A nanobody against an Actinomycetota 2'-5' RNA ligase

The surface this nanobody covered was a patch of strands, bordered by a helical stretch and by loops bearing prolines and acidic side chains. It belonged to our target, a 2'-5' RNA ligase from Actinomycetota. The structures and binding effects here were all model predictions, and experiments might show something different.

The target sequence: MGSWLRPRAGADPVLDTVTLGVAIAIPQPHATVLTNWRRRVGDPAAELIWPHVTLLPPTPVRLADLADIDKHLSETAAAGNPFVMHLAGTGTFRPTTPVVFIQIARGVGDCEVLEKAIRQGPLERDLDFPYHPHVTVAHEIDDSGLDAAYDGLAGFVARFTVMRFGLFSRDPDGHWRWRTEYEFGGTAPQLR

The starting nanobody: QVQLVESGGGLVQAGGSLRLSCAASGITFSDFDMGWYRQAPGKERELVAGILALSGRTYYADSVKGRFTISRDNAKNTVYLQMNSLKPEDTAVYYCAAMYALFGGGPYWGQGTQVTVSS

Predicted starting complex, target first:
Amino acid sequence: MGSWLRPRAGADPVLDTVTLGVAIAIPQPHATVLTNWRRRVGDPAAELIWPHVTLLPPTPVRLADLADIDKHLSETAAAGNPFVMHLAGTGTFRPTTPVVFIQIARGVGDCEVLEKAIRQGPLERDLDFPYHPHVTVAHEIDDSGLDAAYDGLAGFVARFTVMRFGLFSRDPDGHWRWRTEYEFGGTAPQLR
Amino acid sequence: QVQLVESGGGLVQAGGSLRLSCAASGITFSDFDMGWYRQAPGKERELVAGILALSGRTYYADSVKGRFTISRDNAKNTVYLQMNSLKPEDTAVYYCAAMYALFGGGPYWGQGTQVTVSS
Repeated sequence: MGSWLRPRAGADPVLDTVTLGVAIAIPQPHATVLTNWRRRVGDPAAELIWPHVTLLPPTPVRLADLADIDKHLSETAAAGNPFVMHLAGTGTFRPTTPVVFIQIARGVGDCEVLEKAIRQGPLERDLDFPYHPHVTVAHEIDDSGLDAAYDGLAGFVARFTVMRFGLFSRDPDGHWRWRTEYEFGGTAPQLR
Repeated sequence: QVQLVESGGGLVQAGGSLRLSCAASGITFSDFDMGWYRQAPGKERELVAGILALSGRTYYADSVKGRFTISRDNAKNTVYLQMNSLKPEDTAVYYCAAMYALFGGGPYWGQGTQVTVSS
């Protein structure tokens, strides 16, 4: 257990809770490309969170449960296998929400399996919406900025092996900080 | 767990005003985009207004621009919809929605509050 599991600035002392997220971090060099585009179009989130695929949305948890959560995530990762992810092209959730994202062309099923496994035990919760794995690259800006990201990243492609997922926590300043990595237990597939 | 509770609906004459409120609990409110949607009988639920968590930018359906104003009070975990110059076609059940700003996904929905605008 690391020192971040104790109460500190990121915790809500009134509720004795911390807000967690679980995600696959997009590796370099792709993360820099996506962050630079997010910054170029004026999205303030470029400075607040690393490019990622969400596996567990922001979830307030009690500090007392952190050790059980860490154990659960370790066991989930150990039972899982590395997989190949292809990212290709853009999509948008407009007009429902003002979001542009990179589509996952390969690895959606693996993300769905992980999401379901992670949302068990100490992280069990019902979500009132379907899970749609994606990589957000523009949000918090007007339609002209969203169009710029949509068109500018339309040819974006990336291929990599997903070897792990990470636990993030929200600091009071709005930054989401990478806290713990959980490596998969299985053998990596050939990257093609 | 996550609860969104709307209030402020009612019967009002055309040209009148109403202020809707939505109190949120079970979330870190400042992390969520908040929105108002509405559904009239026999119609699909449609966007009315939204307010983004990080930038504070607002956006509106064309049919309400200039008449409705969305705002939020993060200290009270509450989003508001000020509805002015109401028309009979604004008659609907109004729903509050909360959507994750940085991780995507959602929305969580409230139970709705009825707004009826009489001629």

Numbering ran sequentially along each chain, without an antibody scheme, and every swap was in the binder.

We began with F103Y. In CDR3, F103 lay against the target's G21, I49, H52, T54, P58 and W176, and its backbone hydrogen-bonded to T54. The variant was classified as affinity-reducing in the prediction. It could not be placed reliably, but a hydroxyl may have suited that largely nonpolar pocket poorly.

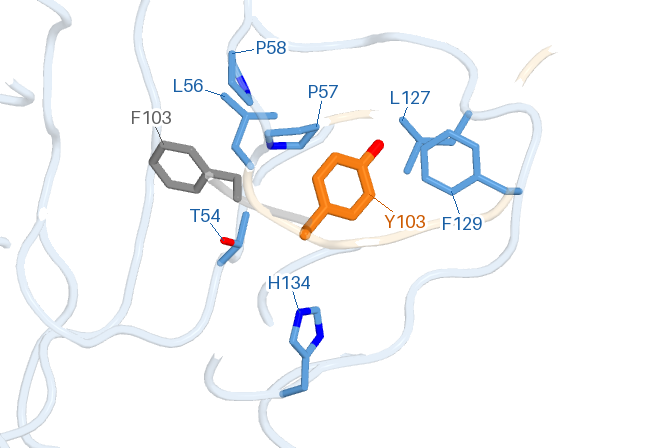
F103Y near target T54, P58 and H134, with the old side chain gray, the new one orange and target residues blue. Only one of the repeated predictions is pictured each time, with dashes for its possible hydrogen bonds; the text follows the consensus of the predictions, so the two can differ.

Next came G106N, at a CDR3 glycine that only grazed the target's F129. After this swap, the binder was predicted to hold on more loosely than the baseline, our best design so far. Its position was uncertain; perhaps the loop needed glycine's flexibility.

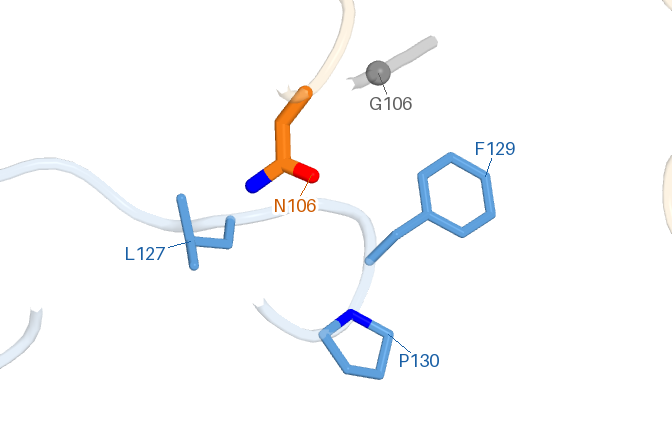
G106N beside target L127, F129 and P130.

S55N and Y100H came together. In CDR2, S55 hydrogen-bonded to both the side chain and backbone of target E140, while Y100 in CDR3 rested on target P58. Predicted affinity was reduced. With no dependable structure, neither swap could be singled out.

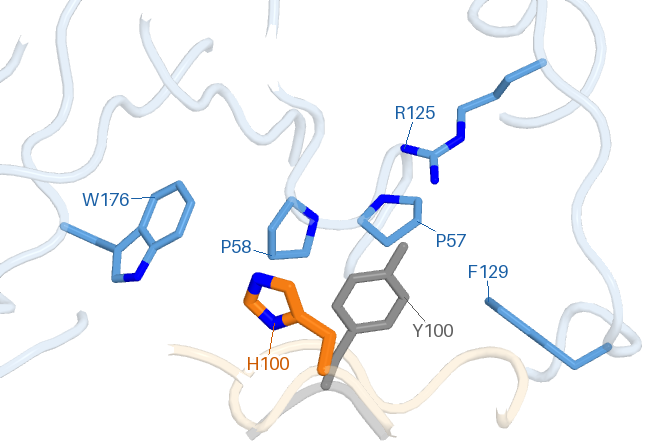
Y100H, laid onto the earlier pose, near target P58, R125 and W176.

Another variant combined G26F, S55G and G106E. G26 in CDR1 had no lasting contact, S55 held target E140, and G106 brushed target F129. According to the prediction, the trio made the binder worse at holding the target. No clear arrangement emerged, though losing the serine hydroxyl was one possible cost.

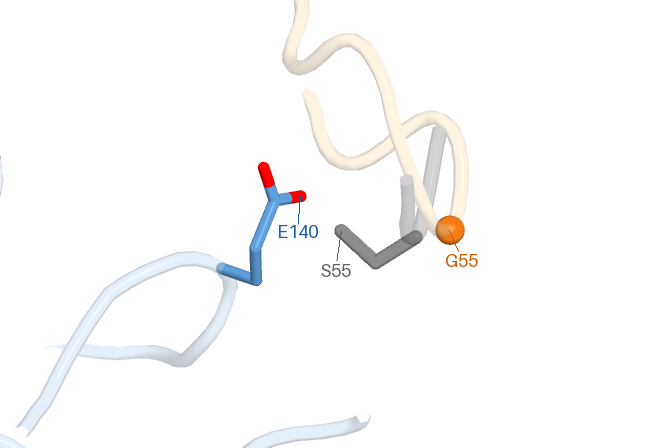
S55G, laid onto the earlier pose, beside target E140.

Y100F removed just the hydroxyl from the ring that leaned on target P58. The prediction classed it as affinity-reducing. The variant's placement was unsettled, and the old contacts did not explain the loss.

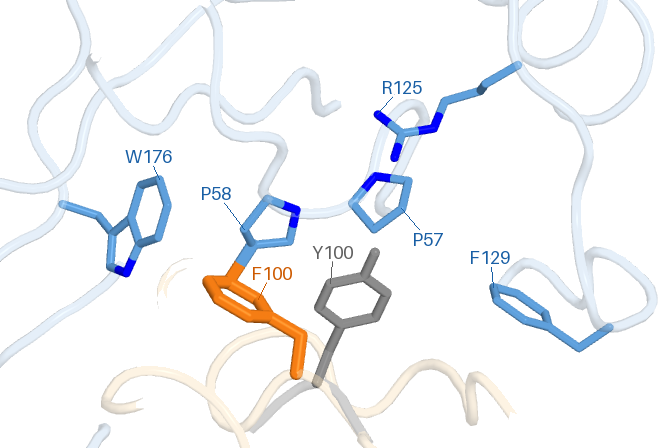
Y100F near target P58, R125 and W176.

D31T and S55V altered two polar contacts, the salt bridge from D31 in CDR1 to target R170 and the serine's bonds to target E140. Afterward, the binder was expected to hold on more loosely than the baseline. New contacts were uncertain, but threonine lacks the charge and valine the hydroxyl, so either could have mattered.

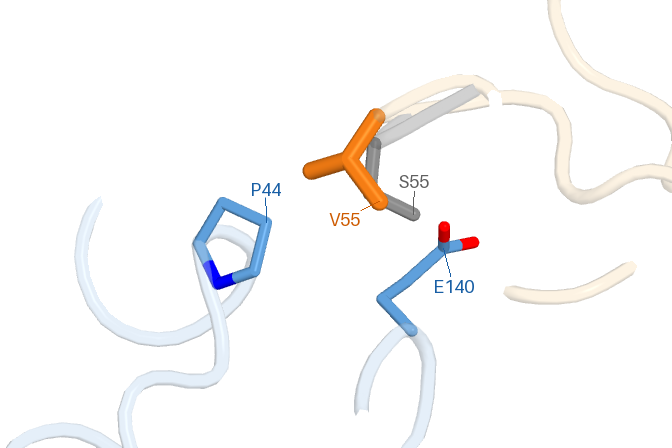
S55V, laid onto the earlier pose, near target P44 and E140.

S55D was paired with P107F. The serine bonded to target E140, and the CDR3 proline skimmed target D128 and F129. Computed affinity fell. No trustworthy complex resulted, although repulsion between the new aspartate and target E140 seemed a plausible contributor.

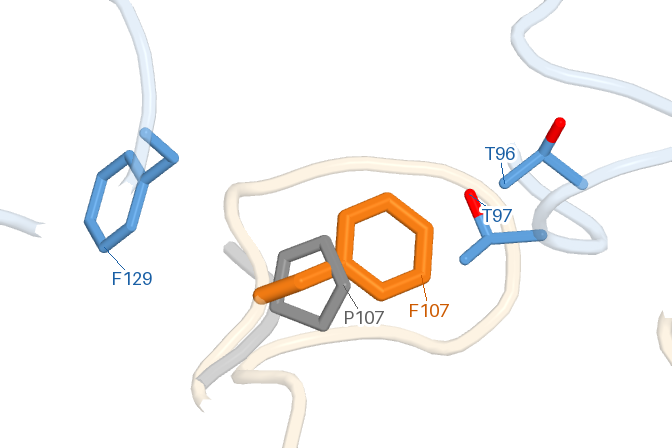
P107F, laid onto the earlier pose, near target T96, T97 and F129.

Then came D33F with Y108P. D33 in CDR1 hydrogen-bonded to target H139, close to the like charge of target E140, and Y108 in CDR3 hydrogen-bonded to target R125. The prediction made this binder worse at holding the target. Its geometry stayed unclear, but neither new side chain could have supplied those bonds.

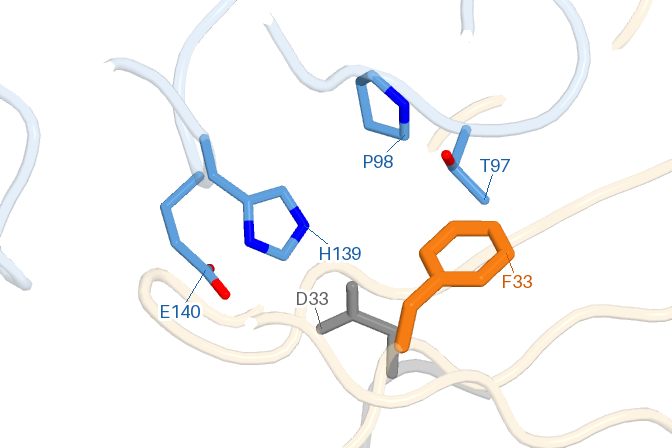
D33F, laid onto the earlier pose, near target P98, H139 and E140.

S55G returned alongside L102F. S55 engaged target E140, while L102 in CDR3 nestled against target A45, I49 and W176. This variant was predicted to be affinity-reducing. Without a reliable placement, crowding by the ring and loss of the hydroxyl both remained guesses.

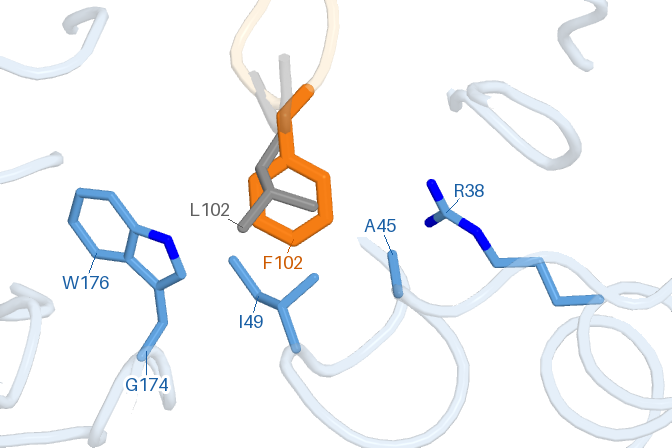
L102F among target A45, I49 and W176.

L52E and Y100R introduced charges where L52 in CDR2 touched target P98 and E140, and Y100 touched target P58. After these swaps, the modelled grip was looser than the baseline's. The fit was unresolved; an acid beside target E140, or losing the aromatic ring, might have hurt.

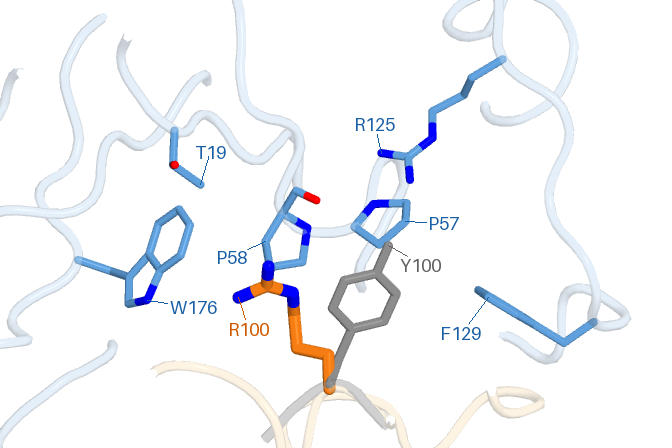
Y100R, laid onto the earlier pose, near target P58, R125 and W176.

L52I and S55N changed the leucine lying on target P98 and E140 and the serine bonded to that same glutamate. Predicted affinity dropped, with no firm structure to show why. The starting design was still the baseline.

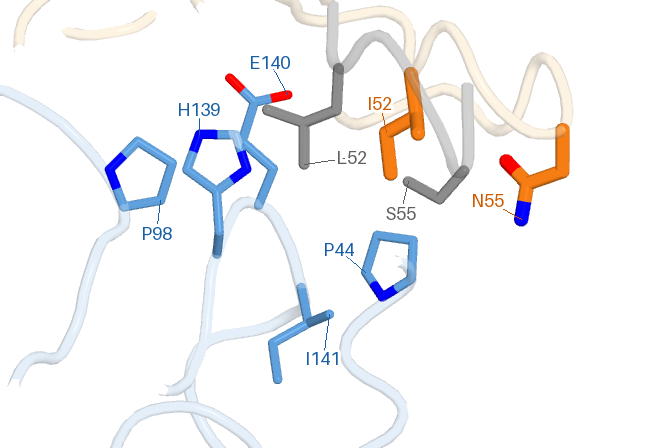
L52I and S55N near target P98, E140 and I141.

R57Y was tried with F103M. R57 in CDR2 lay along target I141 and D142, and F103 occupied the pocket around target I49, H52 and W176. According to the prediction, the pair made the binder far better at holding the target, and both swaps entered the baseline.

Y57 kept the arginine's partners. M103 kept most of the pocket contacts and the backbone bond to target T54, though it no longer pressed against that residue. Elsewhere, Y100 reached target W176, and A101 lost its backbone bond to target H139. Flexible methionine may have fitted the pocket more comfortably than a rigid ring, but neither swap was tested alone.

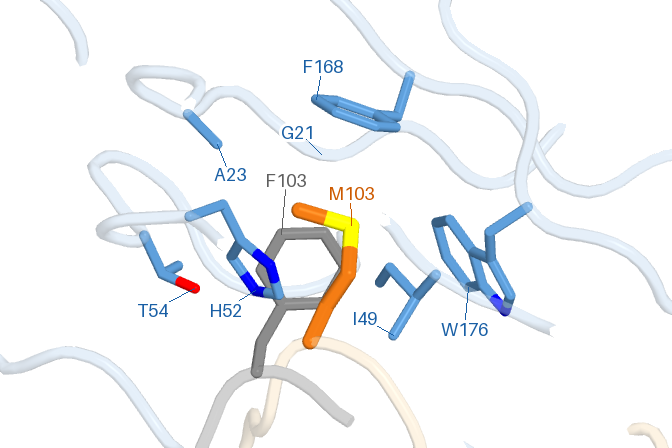
F103M among target G21, I49, H52, T54, F168 and W176.

On that baseline came L52Y, L54I and Y57K, all in CDR2. L52 touched target P98, H139 and E140. L54 touched target P44, L48 and E140, with a backbone bond to the glutamate, and Y57 lay on target I141 and D142. The predicted classification was strongly affinity-reducing, so the baseline stood.

Y52 hydrogen-bonded to the backbone of target I141, and the backbones of A53 and A101 gained bonds to target E140 and H139, respectively. However, I54 lost target L48, K57 found no steady partner, S55 lost its bond to the backbone of target E140, and Y100 left target W176. Those losses probably outweighed the new bonds.

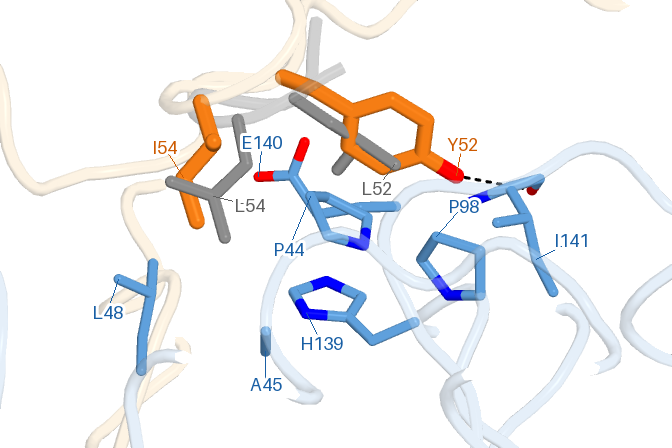
L52Y and L54I near target P44, L48, P98, E140 and I141.

L52Y was then combined with Y57R and L102I. L52 and Y57 had the contacts just described, and L102 sat against target A45, L48, I49 and W176. After these swaps, the binder was predicted to hold on more tightly than the baseline, and all three were carried forward.

Y52 lay against target P98, E140 and I141 and bonded to that isoleucine's backbone. I102 kept the leucine's partners, while the restored R57 touched target D142. The A53 and A101 backbone bonds appeared again, and Y100 again left target W176. Tyrosine's ring and hydroxyl may have suited this target loop, although the preceding variant showed that it could not ensure a gain.

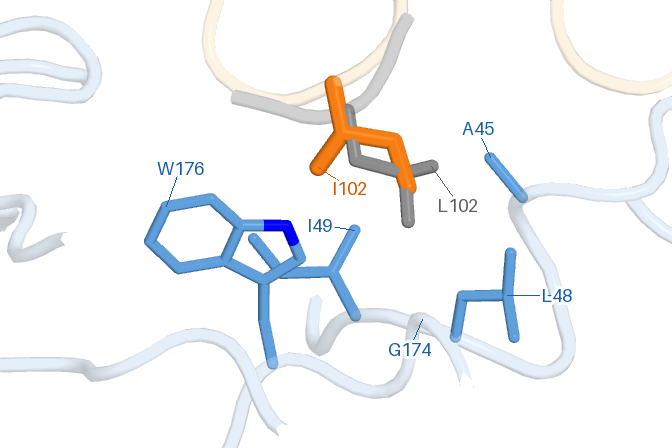
L102I among target A45, L48, I49 and W176.

A101G removed a methyl group from the CDR3 residue whose backbone bonded to target H139. Predicted affinity was greatly reduced, and the swap was dropped. G101 made only glancing contact with that histidine, and S55 lost its bond to the backbone of target E140, although Y108 gained contact with target D128. Alanine likely helped hold the loop in a bonding shape.

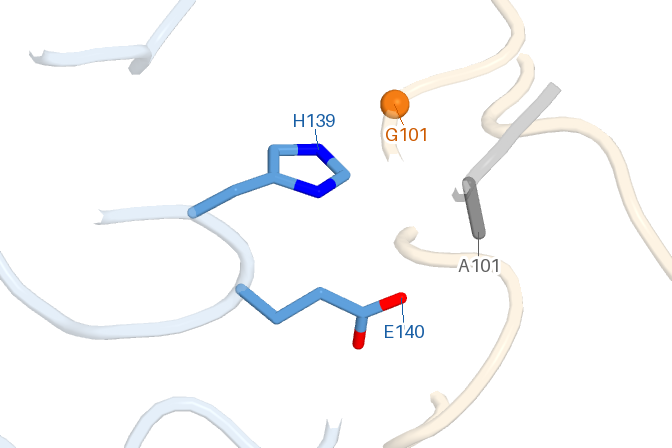
A101G beside target H139 and E140.

D33E lengthened the CDR1 acid that bonded to target H139 and sat near target E140. According to the prediction, it made the binder better at holding the target, and it joined the baseline. E33 kept the hydrogen bond, added contact with target P98, and no longer showed the close approach of like charges. The extra methylene probably let the carboxylate sit more favorably.

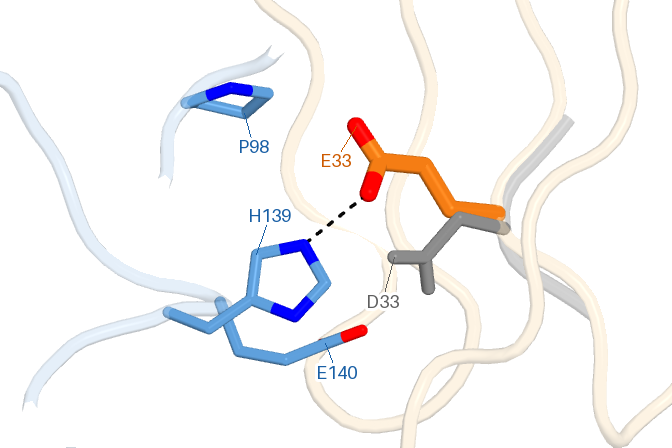
D33E near target P98, H139 and E140.

That variant was the best overall, differing from the start by D33E, L52Y, L102I and F103M. It was predicted to bind far better than the starting nanobody, with moderate confidence in the modelled interface.

Its sequence: QVQLVESGGGLVQAGGSLRLSCAASGITFSDFEMGWYRQAPGKERELVAGIYALSGRTYYADSVKGRFTISRDNAKNTVYLQMNSLKPEDTAVYYCAAMYAIMGGGPYWGQGTQVTVSS

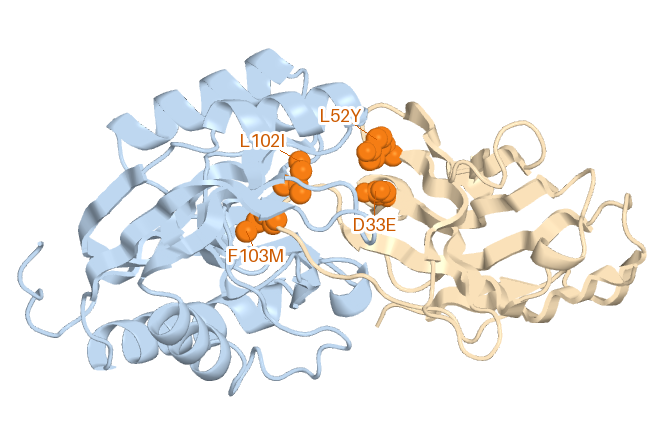
The whole final complex, with the target pale blue, the binder pale orange and the side chains that differ from the start as orange spheres.

So what did this target want from a binder? In CDR3, the predictions favored nonpolar, nonaromatic side chains at the pocket: I102 against target A45, L48, I49 and W176, and M103 reaching target G21, H52 and F168. Both arrived with other swaps, so their individual worth stayed uncertain. Single swaps supported keeping Y100, A101 and G106.

Along the target loop from H139 to I141, the predictions favored hydrogen bonds from the side chains of E33, Y52 and S55, supported by the backbones of A53, L54 and A101. D31 supplied a salt bridge to target R170, and framework Y37 bonded to the backbone of target T96. The clearest things to avoid were tyrosine at binder position 103, phenylalanine at 100, asparagine at 106 and especially glycine at 101. Every variant that replaced S55 also lost predicted affinity, and although each carried other swaps, the predictions favored leaving that small hydroxyl beside target E140.